User: The target is an RNA polymerase sigma-70 region 2 domain-containing protein.

Target sequence: MEKQTVQDAFKFLYQENREKIIYGAAKKLHLHPAQTNYEDFIQEGYLTFVQAYDRYPSSPLDNPQKFCIYAYQAVYWRFLDLIRQSNRLADQIEVNPLPLVNQAHSNLEEAFEAIYQDELFAQLYNSCTKSEQMFLIDCYVYHLKSSEIACKHHVSRQCVSNWRRRVGNKALAYLTKSRP

Starting minibinder: MSKEEKKEAFKEAMRELGDEIIEAVVNELKSDNELFEEVLEKAGISIEEAEDVLVELLDILNSYLRMVRIFFVPEN

In silico complex, binder last:
Amino acid sequence: MEKQTVQDAFKFLYQENREKIIYGAAKKLHLHPAQTNYEDFIQEGYLTFVQAYDRYPSSPLDNPQKFCIYAYQAVYWRFLDLIRQSNRLADQIEVNPLPLVNQAHSNLEEAFEAIYQDELFAQLYNSCTKSEQMFLIDCYVYHLKSSEIACKHHVSRQCVSNWRRRVGNKALAYLTKSRP
Amino acid sequence: MSKEEKKEAFKEAMRELGDEIIEAVVNELKSDNELFEEVLEKAGISIEEAEDVLVELLDILNSYLRMVRIFFVPEN
């Protein structure tokens, strides 16, 4: 890894407010600045951007907007992969799931706003019962796994599995009716 | 095929289609061909507008993929 390439990538990133790519991806995934691991996600976002800059087949300077769209998608998918990795590690090590739960989203109004900004998830939410709506927020906004949802609501994992099945069947109906 | 088998086959097809679409978009963004620029010119979209427009399209595709991952991919 070349130090000059890393320096060039950071110089590019700090121009034209391109850091918005990293924070925009975090916001789209509802990662809240007050959650414990937020800075770890942001640091990974910077590293992913630098890797994208280094590995891009042409020079990012030749078409900066095209590169930035590519970098946005790379950062978005990296954050999703990290969320899934965090869930698997918590299960394997039995790390206290409560510290990994996003406690910064105590405001239900913010959770409603987050889900309504996504048209597909808003439609699904509106078709759900109250318990299914709480489950959907936990999955979509808070990124909770089934064990964490069961713990949060003081219900069995089977109860959460039933919620997931019922909401999943509704999601399947929407996905099969969707037209580009 | 049983109802359960048809449902699982459809879930797998949805996952594959989503992955193929994202891969195709990513590969086009990495390419050195001028198709991206030609499409923008035909659509009357400035290069400054392109980032927002394409990010919005990616956000729609990513929403479909998130729904698939949440409900149709095992948690492991």
């Amino acid at each position: 890894m070349e130090k000059q390439t890393v320096q060039d990538a950071f110089k590019f990133l700090y121009q034209e407010n391109r850091e918005k790519i990293i924070y925009g991806a975090a916001k789209k995934l509802h990662l809240h600045p007050a959650q414990t691991n937020y800075e770890d996600f942001i640091q990974e976002g910077y590293l992913t951007f630098v890797q994208a800059y280094d590995r891009y087949p042409s020079s990012p300077l030749d078409n900066p907007q095209k590169f930035c769209i590519y970098a946005y998608q790379a950062v978005y998918w990296r954050f999703l992969d990290l969320i899934r990795q965090s869930n698997r590690l918590a299960d394997q090590i039995e790390v206290n799931p409560l510290p990994l739960v996003n406690q910064a989203h105590s405001n239900l109004e913010e959770a409603f706003e987050a889900i309504y900004q996504d048209e597909l998830f808003a439609q699904l939410y509106n078709s759900c019962t109250k318990s299914e709506q709480m489950f959907l927020i936990d999955c979509y906004v808070y990124h909770l796994k089934s064990s964490e949802i069961a713990c949060k609501h003081h219900v069995s994992r089977q109860c959460v599995s039933n919620w997931r099945r019922r909401v999943g069947n509704k999601a399947l109906a929407y996905l099969t009716k969707s037209r580009p | 095929m049983s109802k359960e088998e048809k449902k699982e086959a459809f879930k797998e097809a949805m996952r594959e289609l989503g992955d193929e679409i994202i891969e195709a978009v990513v590969n086009e963004l990495k390419s050195d061909n001028e198709l991206f620029e030609e499409v923008l010119e035909k659509a009357g979209i400035s290069i400054e507008e392109a980032e927002d427009v394409l990010v919005e399209l990616l956000d729609i595709l990513n929403s479909y993929l998130r729904m698939v991952r949440i409900f149709f991919v095992p948690e492991n």

All structures and binding outcomes here are computed predictions, not measurements.

In the first trial, what do the binder swaps V68I and F71Q do to binding?

Model: Predicted binding becomes far weaker. Binder Val68 only grazes target Leu175, while Phe71 nestles among target Leu124, Phe135, Leu136, Val167, Gly168 and Ala171. The variant cannot be placed reliably. Polar glutamine in that greasy pocket is the likelier cause, though the swaps are not separated.

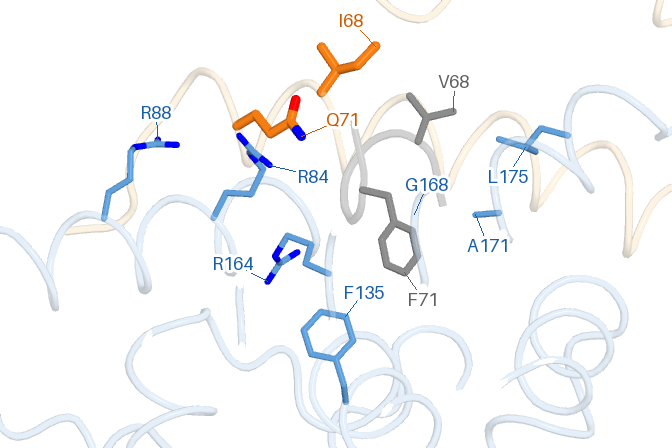
F71Q and V68I overlaid on the earlier pose near target Phe135, Ala171 and Leu175, with old side chains gray, new ones orange and target residues blue. Throughout, dashed lines are the polar contacts of just the one model drawn; the text goes by what most predictions agree on, which may be fewer bonds.

User: Is the R66Y variant worse at binding than the starting design?

Model: Yes, it is predicted to be far worse. Binder Arg66 lies against target Leu29, Leu80, Phe121 and Tyr140, and hydrogen-bonds to His143 and the Tyr140 backbone. Tyrosine leaves the pose uncertain; its rigid ring probably cannot reproduce arginine's reach and bonding.

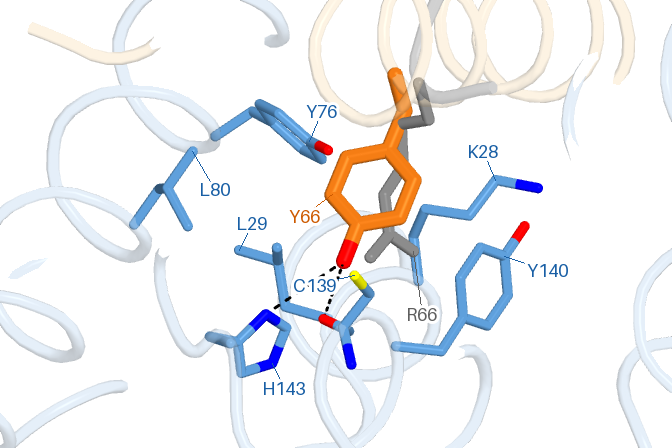
R66Y near target Leu29, Leu80, Tyr140 and His143.

User: Tell me whether E28T improves affinity.

Model: No, predicted affinity drops. Binder Glu28, in a loop, only brushes target Lys66, and the variant has no dependable pose. So slight a contact does not explain the loss.

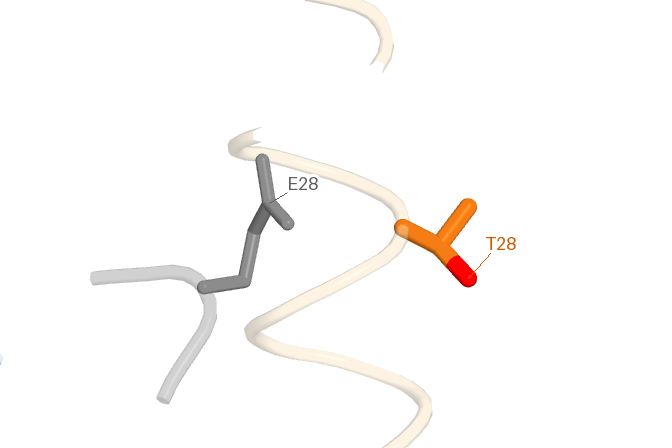
E28T overlaid on the earlier pose, with no target residue near enough to draw.

User: Does R66K reduce binding?

Model: Yes, it sharply reduces modelled binding, and the binder's placement becomes uncertain. Lysine keeps the positive charge but lacks arginine's broad guanidinium group, suggesting that charge alone is insufficient beside target Tyr140 and His143.

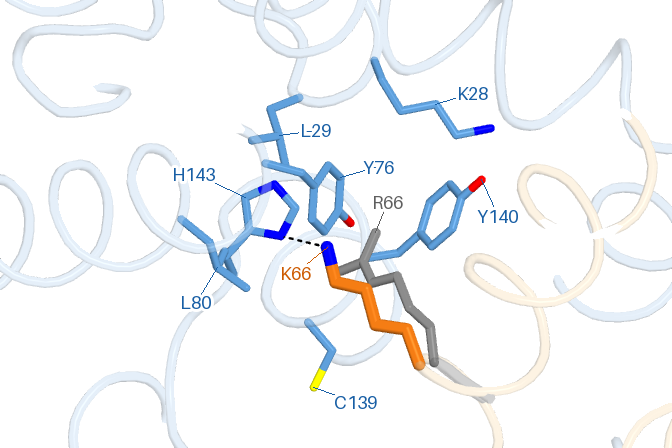
R66K beside target Leu80, Tyr140 and His143.

User: Does the F72W variant show enhanced affinity?

Model: No, computed affinity is greatly diminished. Binder Phe72, in helix 4, rests on target Gly168, Leu172 and Leu175. Tryptophan may be too bulky there, but no trustworthy pose is available to confirm that.

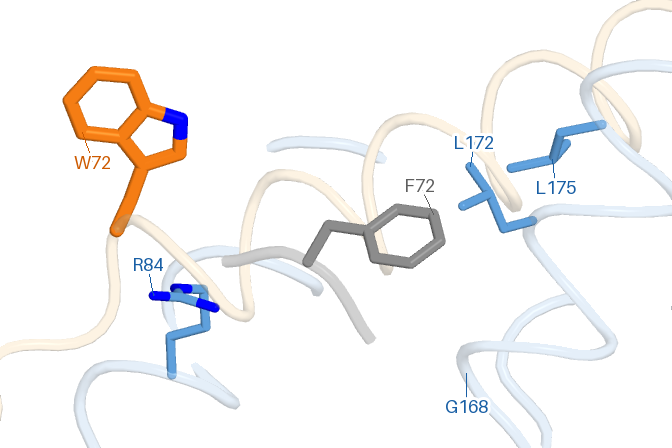
F72W overlaid on the earlier pose near target Gly168, Leu172 and Leu175.

User: Determine whether binding rises after L29E and N62L.

Model: Yes, predicted binding rises greatly, and this becomes the working design. Binder loop residue Leu29 touches target Ile69 and Tyr70 and bonds through its backbone to Tyr56; Glu29 has no lasting contact. Binder Leu62 gives up asparagine's hydrogen bond to target Gln73 and meets Tyr72, Tyr76 and Trp77. The whole pose shifts, pairing binder Lys11 with target Glu119 in a salt bridge and linking the backbones of binder Arg15 and target Lys177. That repositioning may underlie the gain, but this trial isolates neither swap.

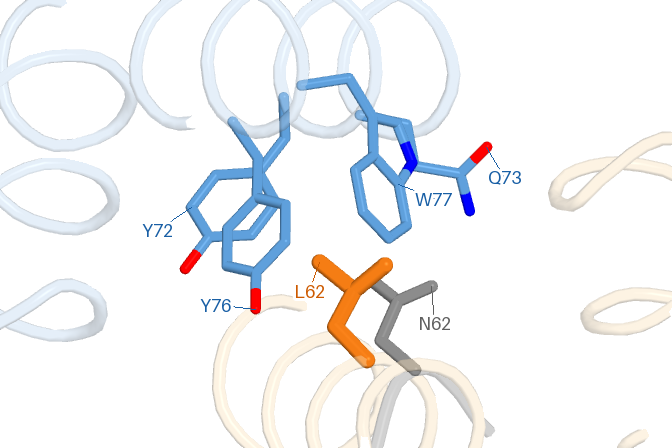
N62L among target Tyr72, Gln73, Tyr76 and Trp77.

User: What consequence does L62V have for binding?

Model: Essentially none is predicted, so Leu62 stays. Valine keeps target Tyr72 and Tyr76 and trades Trp77 for Lys28, suggesting that leucine's exact shape is unnecessary.

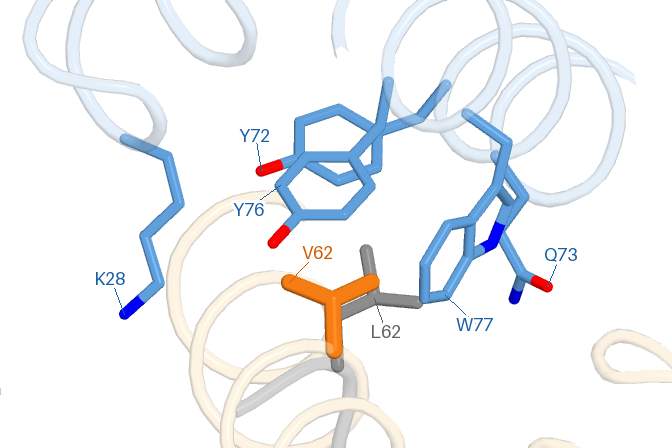
L62V near target Lys28, Tyr72, Tyr76 and Trp77.

User: Is the D19P variant worse at binding than the working design?

Model: No, it is predicted to be better, and the swap is kept. In binder helix 1, Asp19 hydrogen-bonds to target Ser178, whereas proline leans on target Thr176. Binder Ile22 also gains contact with target Leu175, and binder Leu65 with target Trp77. Proline often disrupts helices, but here added nonpolar packing may outweigh that cost and the hydrogen bonds lost.

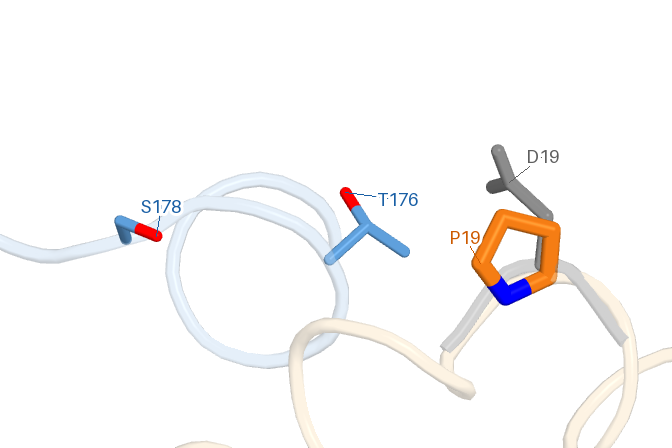
D19P beside target Thr176 and Ser178.

User: Does F71E improve affinity?

Model: No, expected affinity drops steeply, with no reliable pose. Binder Phe71 fills the pocket around target Leu124, Phe135 and Val167, where burying a charge should be costly. Together with the glutamine variant, this points to a need for a hydrophobic side chain.

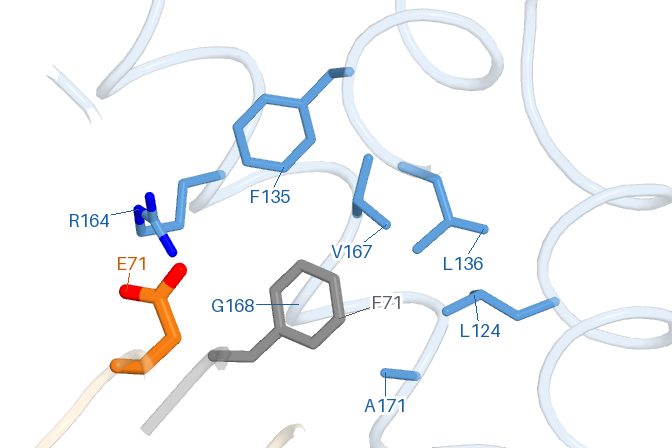
F71E overlaid on the earlier pose among target Leu124, Phe135, Leu136 and Val167.

User: Does Y64F reduce binding?

Model: No, predicted binding holds, and the working design keeps Tyr64. Both rings touch target Leu120 and Leu175. Only tyrosine hydrogen-bonds to the Leu175 backbone, so that bond seems dispensable.

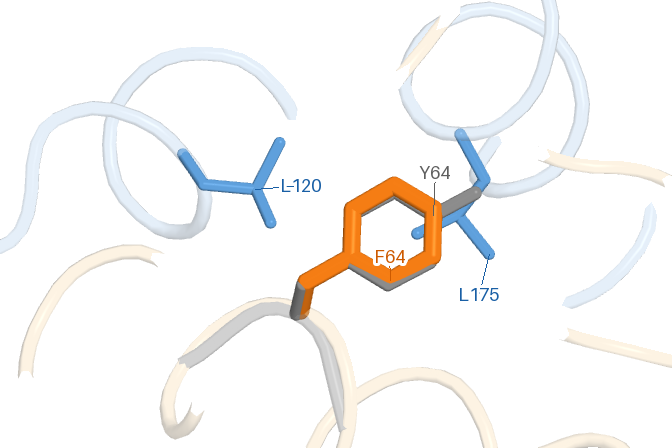
Y64F beside target Leu120 and Leu175.

User: Does F72L enhance affinity over the working design?

Model: No, modelled affinity is much diminished. Leucine still reaches target Gly168, Leu172 and Leu175, but binder Ile22, Leu65 and Ile70 lose their respective contacts with target Leu175, Trp77 and Phe121, while others form. The binder may seat differently; the local contacts alone do not explain the drop.

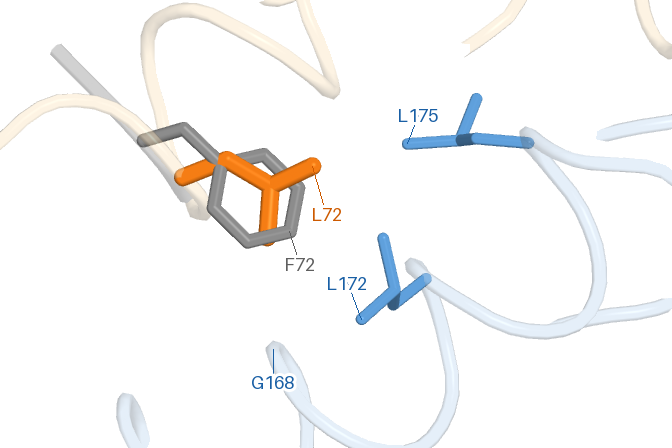
F72L against target Gly168, Leu172 and Leu175.

User: Determine whether binding rises after D32E and F72N.

Model: No, predicted binding stays flat, and neither is kept. Binder Glu32, like aspartate, touches target Gln73 and hydrogen-bonds to Trp77. Binder Asn72 loses the ring's contacts and makes no steady replacements. That is surprising after the leucine and tryptophan results. Glu32 might compensate, but the contacts do not show how, and Phe72 cannot be called indispensable.

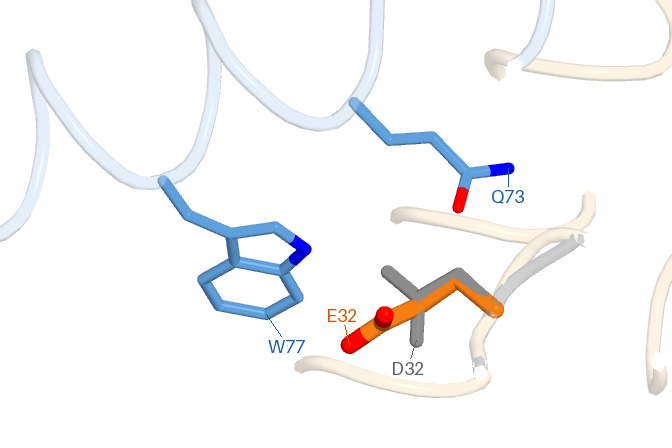
D32E beside target Gln73 and Trp77.

User: What consequence do D59Q and R69M have?

Model: Computed binding becomes weaker. Binder Gln59 still touches target Lys28 and hydrogen-bonds to Tyr72, but loses a backbone bond to Lys28. Binder Met69, like arginine, lies against target Trp77. Binder Ser63 also loses its bond to target Lys28. Removing a negative charge near that lysine may hurt, though either swap could be responsible.

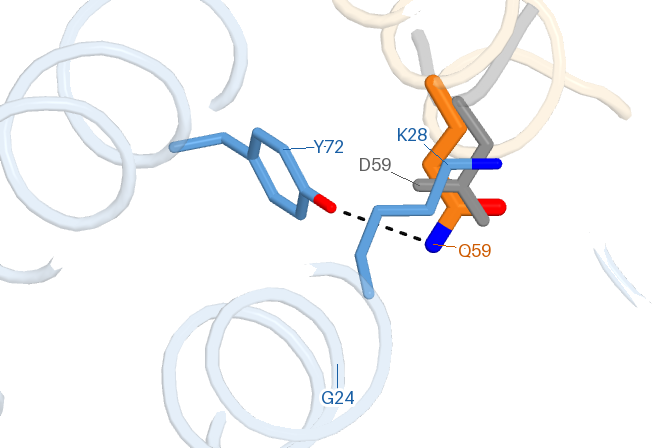
D59Q near target Gly24, Lys28 and Tyr72.

User: Is the variant with F36Y and I47T worse at binding?

Model: No, it is predicted to be equivalent, and neither is adopted. Either ring at binder position 36 meets target Ile69. In helix 3, Thr47 exchanges isoleucine's contact with target Lys66 for a backbone hydrogen bond to target Gln65. These sites appear to tolerate added hydroxyl groups.

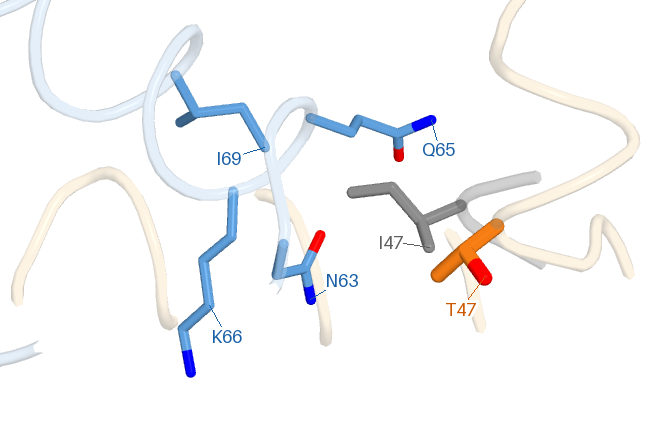
I47T near target Gln65, Lys66 and Ile69.

User: Tell me whether L62N improves affinity.

Model: Yes, predicted affinity improves, and the original asparagine returns to the working design. It gives up leucine's contacts with target Tyr72 and Trp77, keeps Tyr76 and restores the hydrogen bond to Gln73. Binder Asp32 also bonds to Gln73, and binder Asn33 to the backbones of target Lys66 and Tyr70. This polar network seems preferable to leucine's packing, and hints that L29E drives the earlier paired gain.

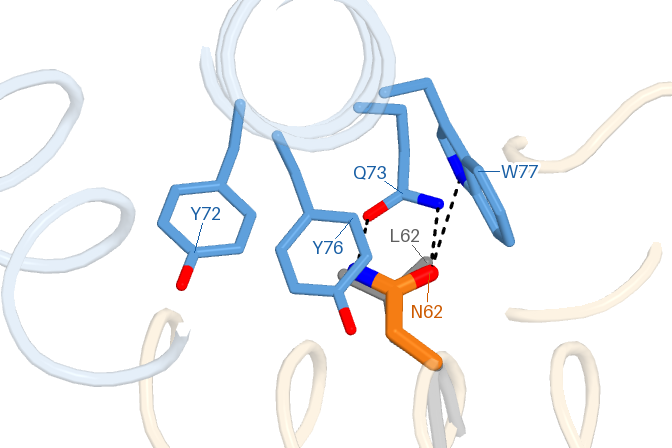
L62N among target Tyr72, Gln73, Tyr76 and Trp77.

User: Do I47K and R66H reduce binding?

Model: Yes, they greatly reduce expected binding. Binder Arg66 here spans target Tyr76, Trp77, Leu80, Phe121 and Tyr140; histidine keeps only Tyr140, without the hydrogen bond to its backbone. Binder Lys47 trades packing against target Gln65 and Lys66 for a backbone bond to Gln65. Losing arginine is the likelier cause, given the single swaps at position 66, though Lys47 may contribute.

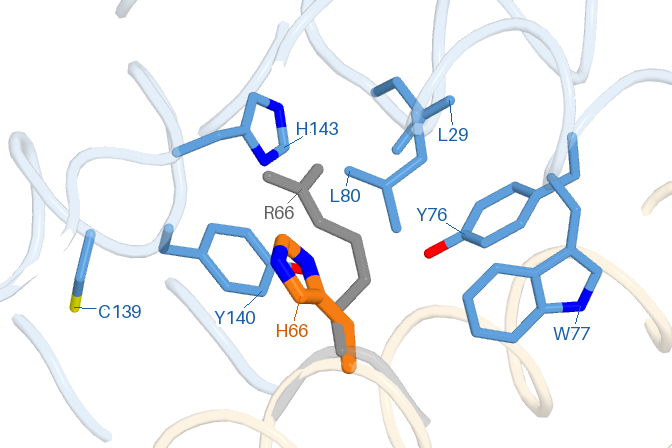
R66H near target Tyr76, Trp77, Leu80 and Tyr140.

User: Does the G18F variant show enhanced affinity?

Model: No, computed affinity is comparable, so Gly18 stays. This helix 1 glycine skims target Leu175 and Thr176. Phenylalanine settles against Leu175, but the salt bridge from binder Glu12 to target Lys177 disappears along with nearby contacts, perhaps cancelling the benefit.

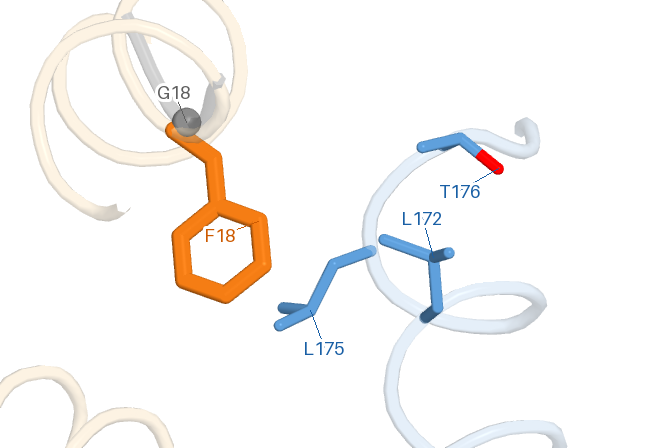
G18F near target Leu172, Leu175 and Thr176.

User: Determine whether binding rises after D32S.

Model: No, modelled binding stays level, and Asp32 remains. Serine preserves the contact and hydrogen bond with target Gln73, although neighbouring binder Asn33 loses some contacts. A negative charge seems unnecessary at this helix 2 position.

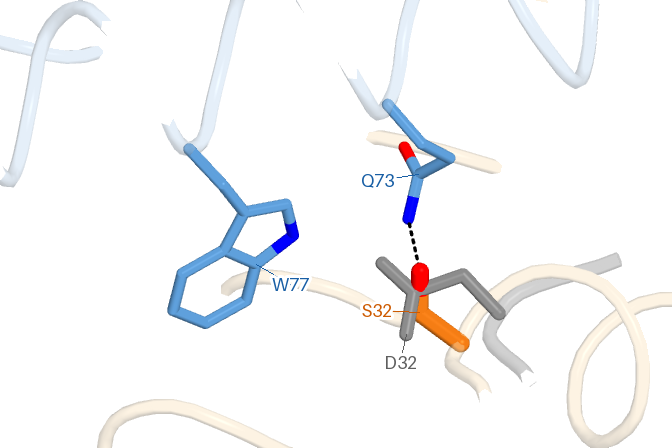
D32S beside target Gln73 and Trp77.

User: Which design is best overall?

Model: The working design carrying D19P and L29E, with Asn62 restored, is predicted to bind far better than the start, and its interface is modelled with confidence.

Final sequence: MSKEEKKEAFKEAMRELGPEIIEAVVNEEKSDNELFEEVLEKAGISIEEAEDVLVELLDILNSYLRMVRIFFVPEN

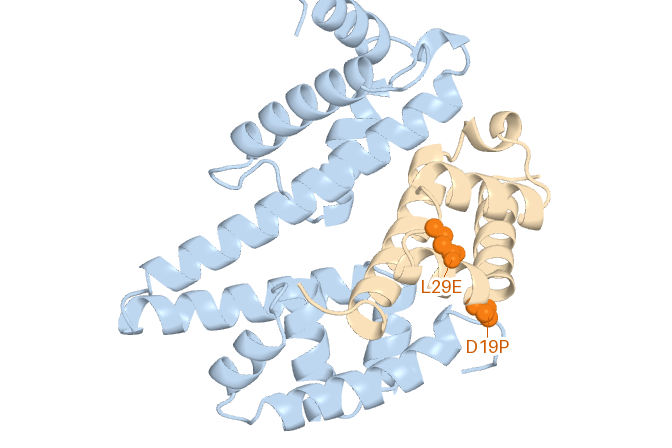
The final complex, with the target pale blue, the binder pale orange and the changed side chains, Pro19 and Glu29, as orange spheres.

User: What does this target want from a binder?

Model: The predictions favor an interface carried by binder helix 4. Position 71 wants a hydrophobic side chain such as phenylalanine for the pocket around target Leu124 and Phe135. Position 66 wants arginine, which combines extended packing with a hydrogen bond to the target Tyr140 backbone. At 62, asparagine bonding to target Gln73 is preferred over leucine. Phenylalanine is the safest choice at 72, although asparagine is tolerated alongside D32E.

Elsewhere on the binder, the predictions favor Pro19 against target Thr176 and probably Glu29, which accompanies a shifted pose with new helix 1 contacts. Binder positions 18, 32, 36 and 64 accept the swaps described without gain.

The changes to avoid are polar or charged residues at 71, tyrosine, lysine or histidine at 66, leucine or tryptophan at 72, threonine at 28, and D59Q combined with R69M.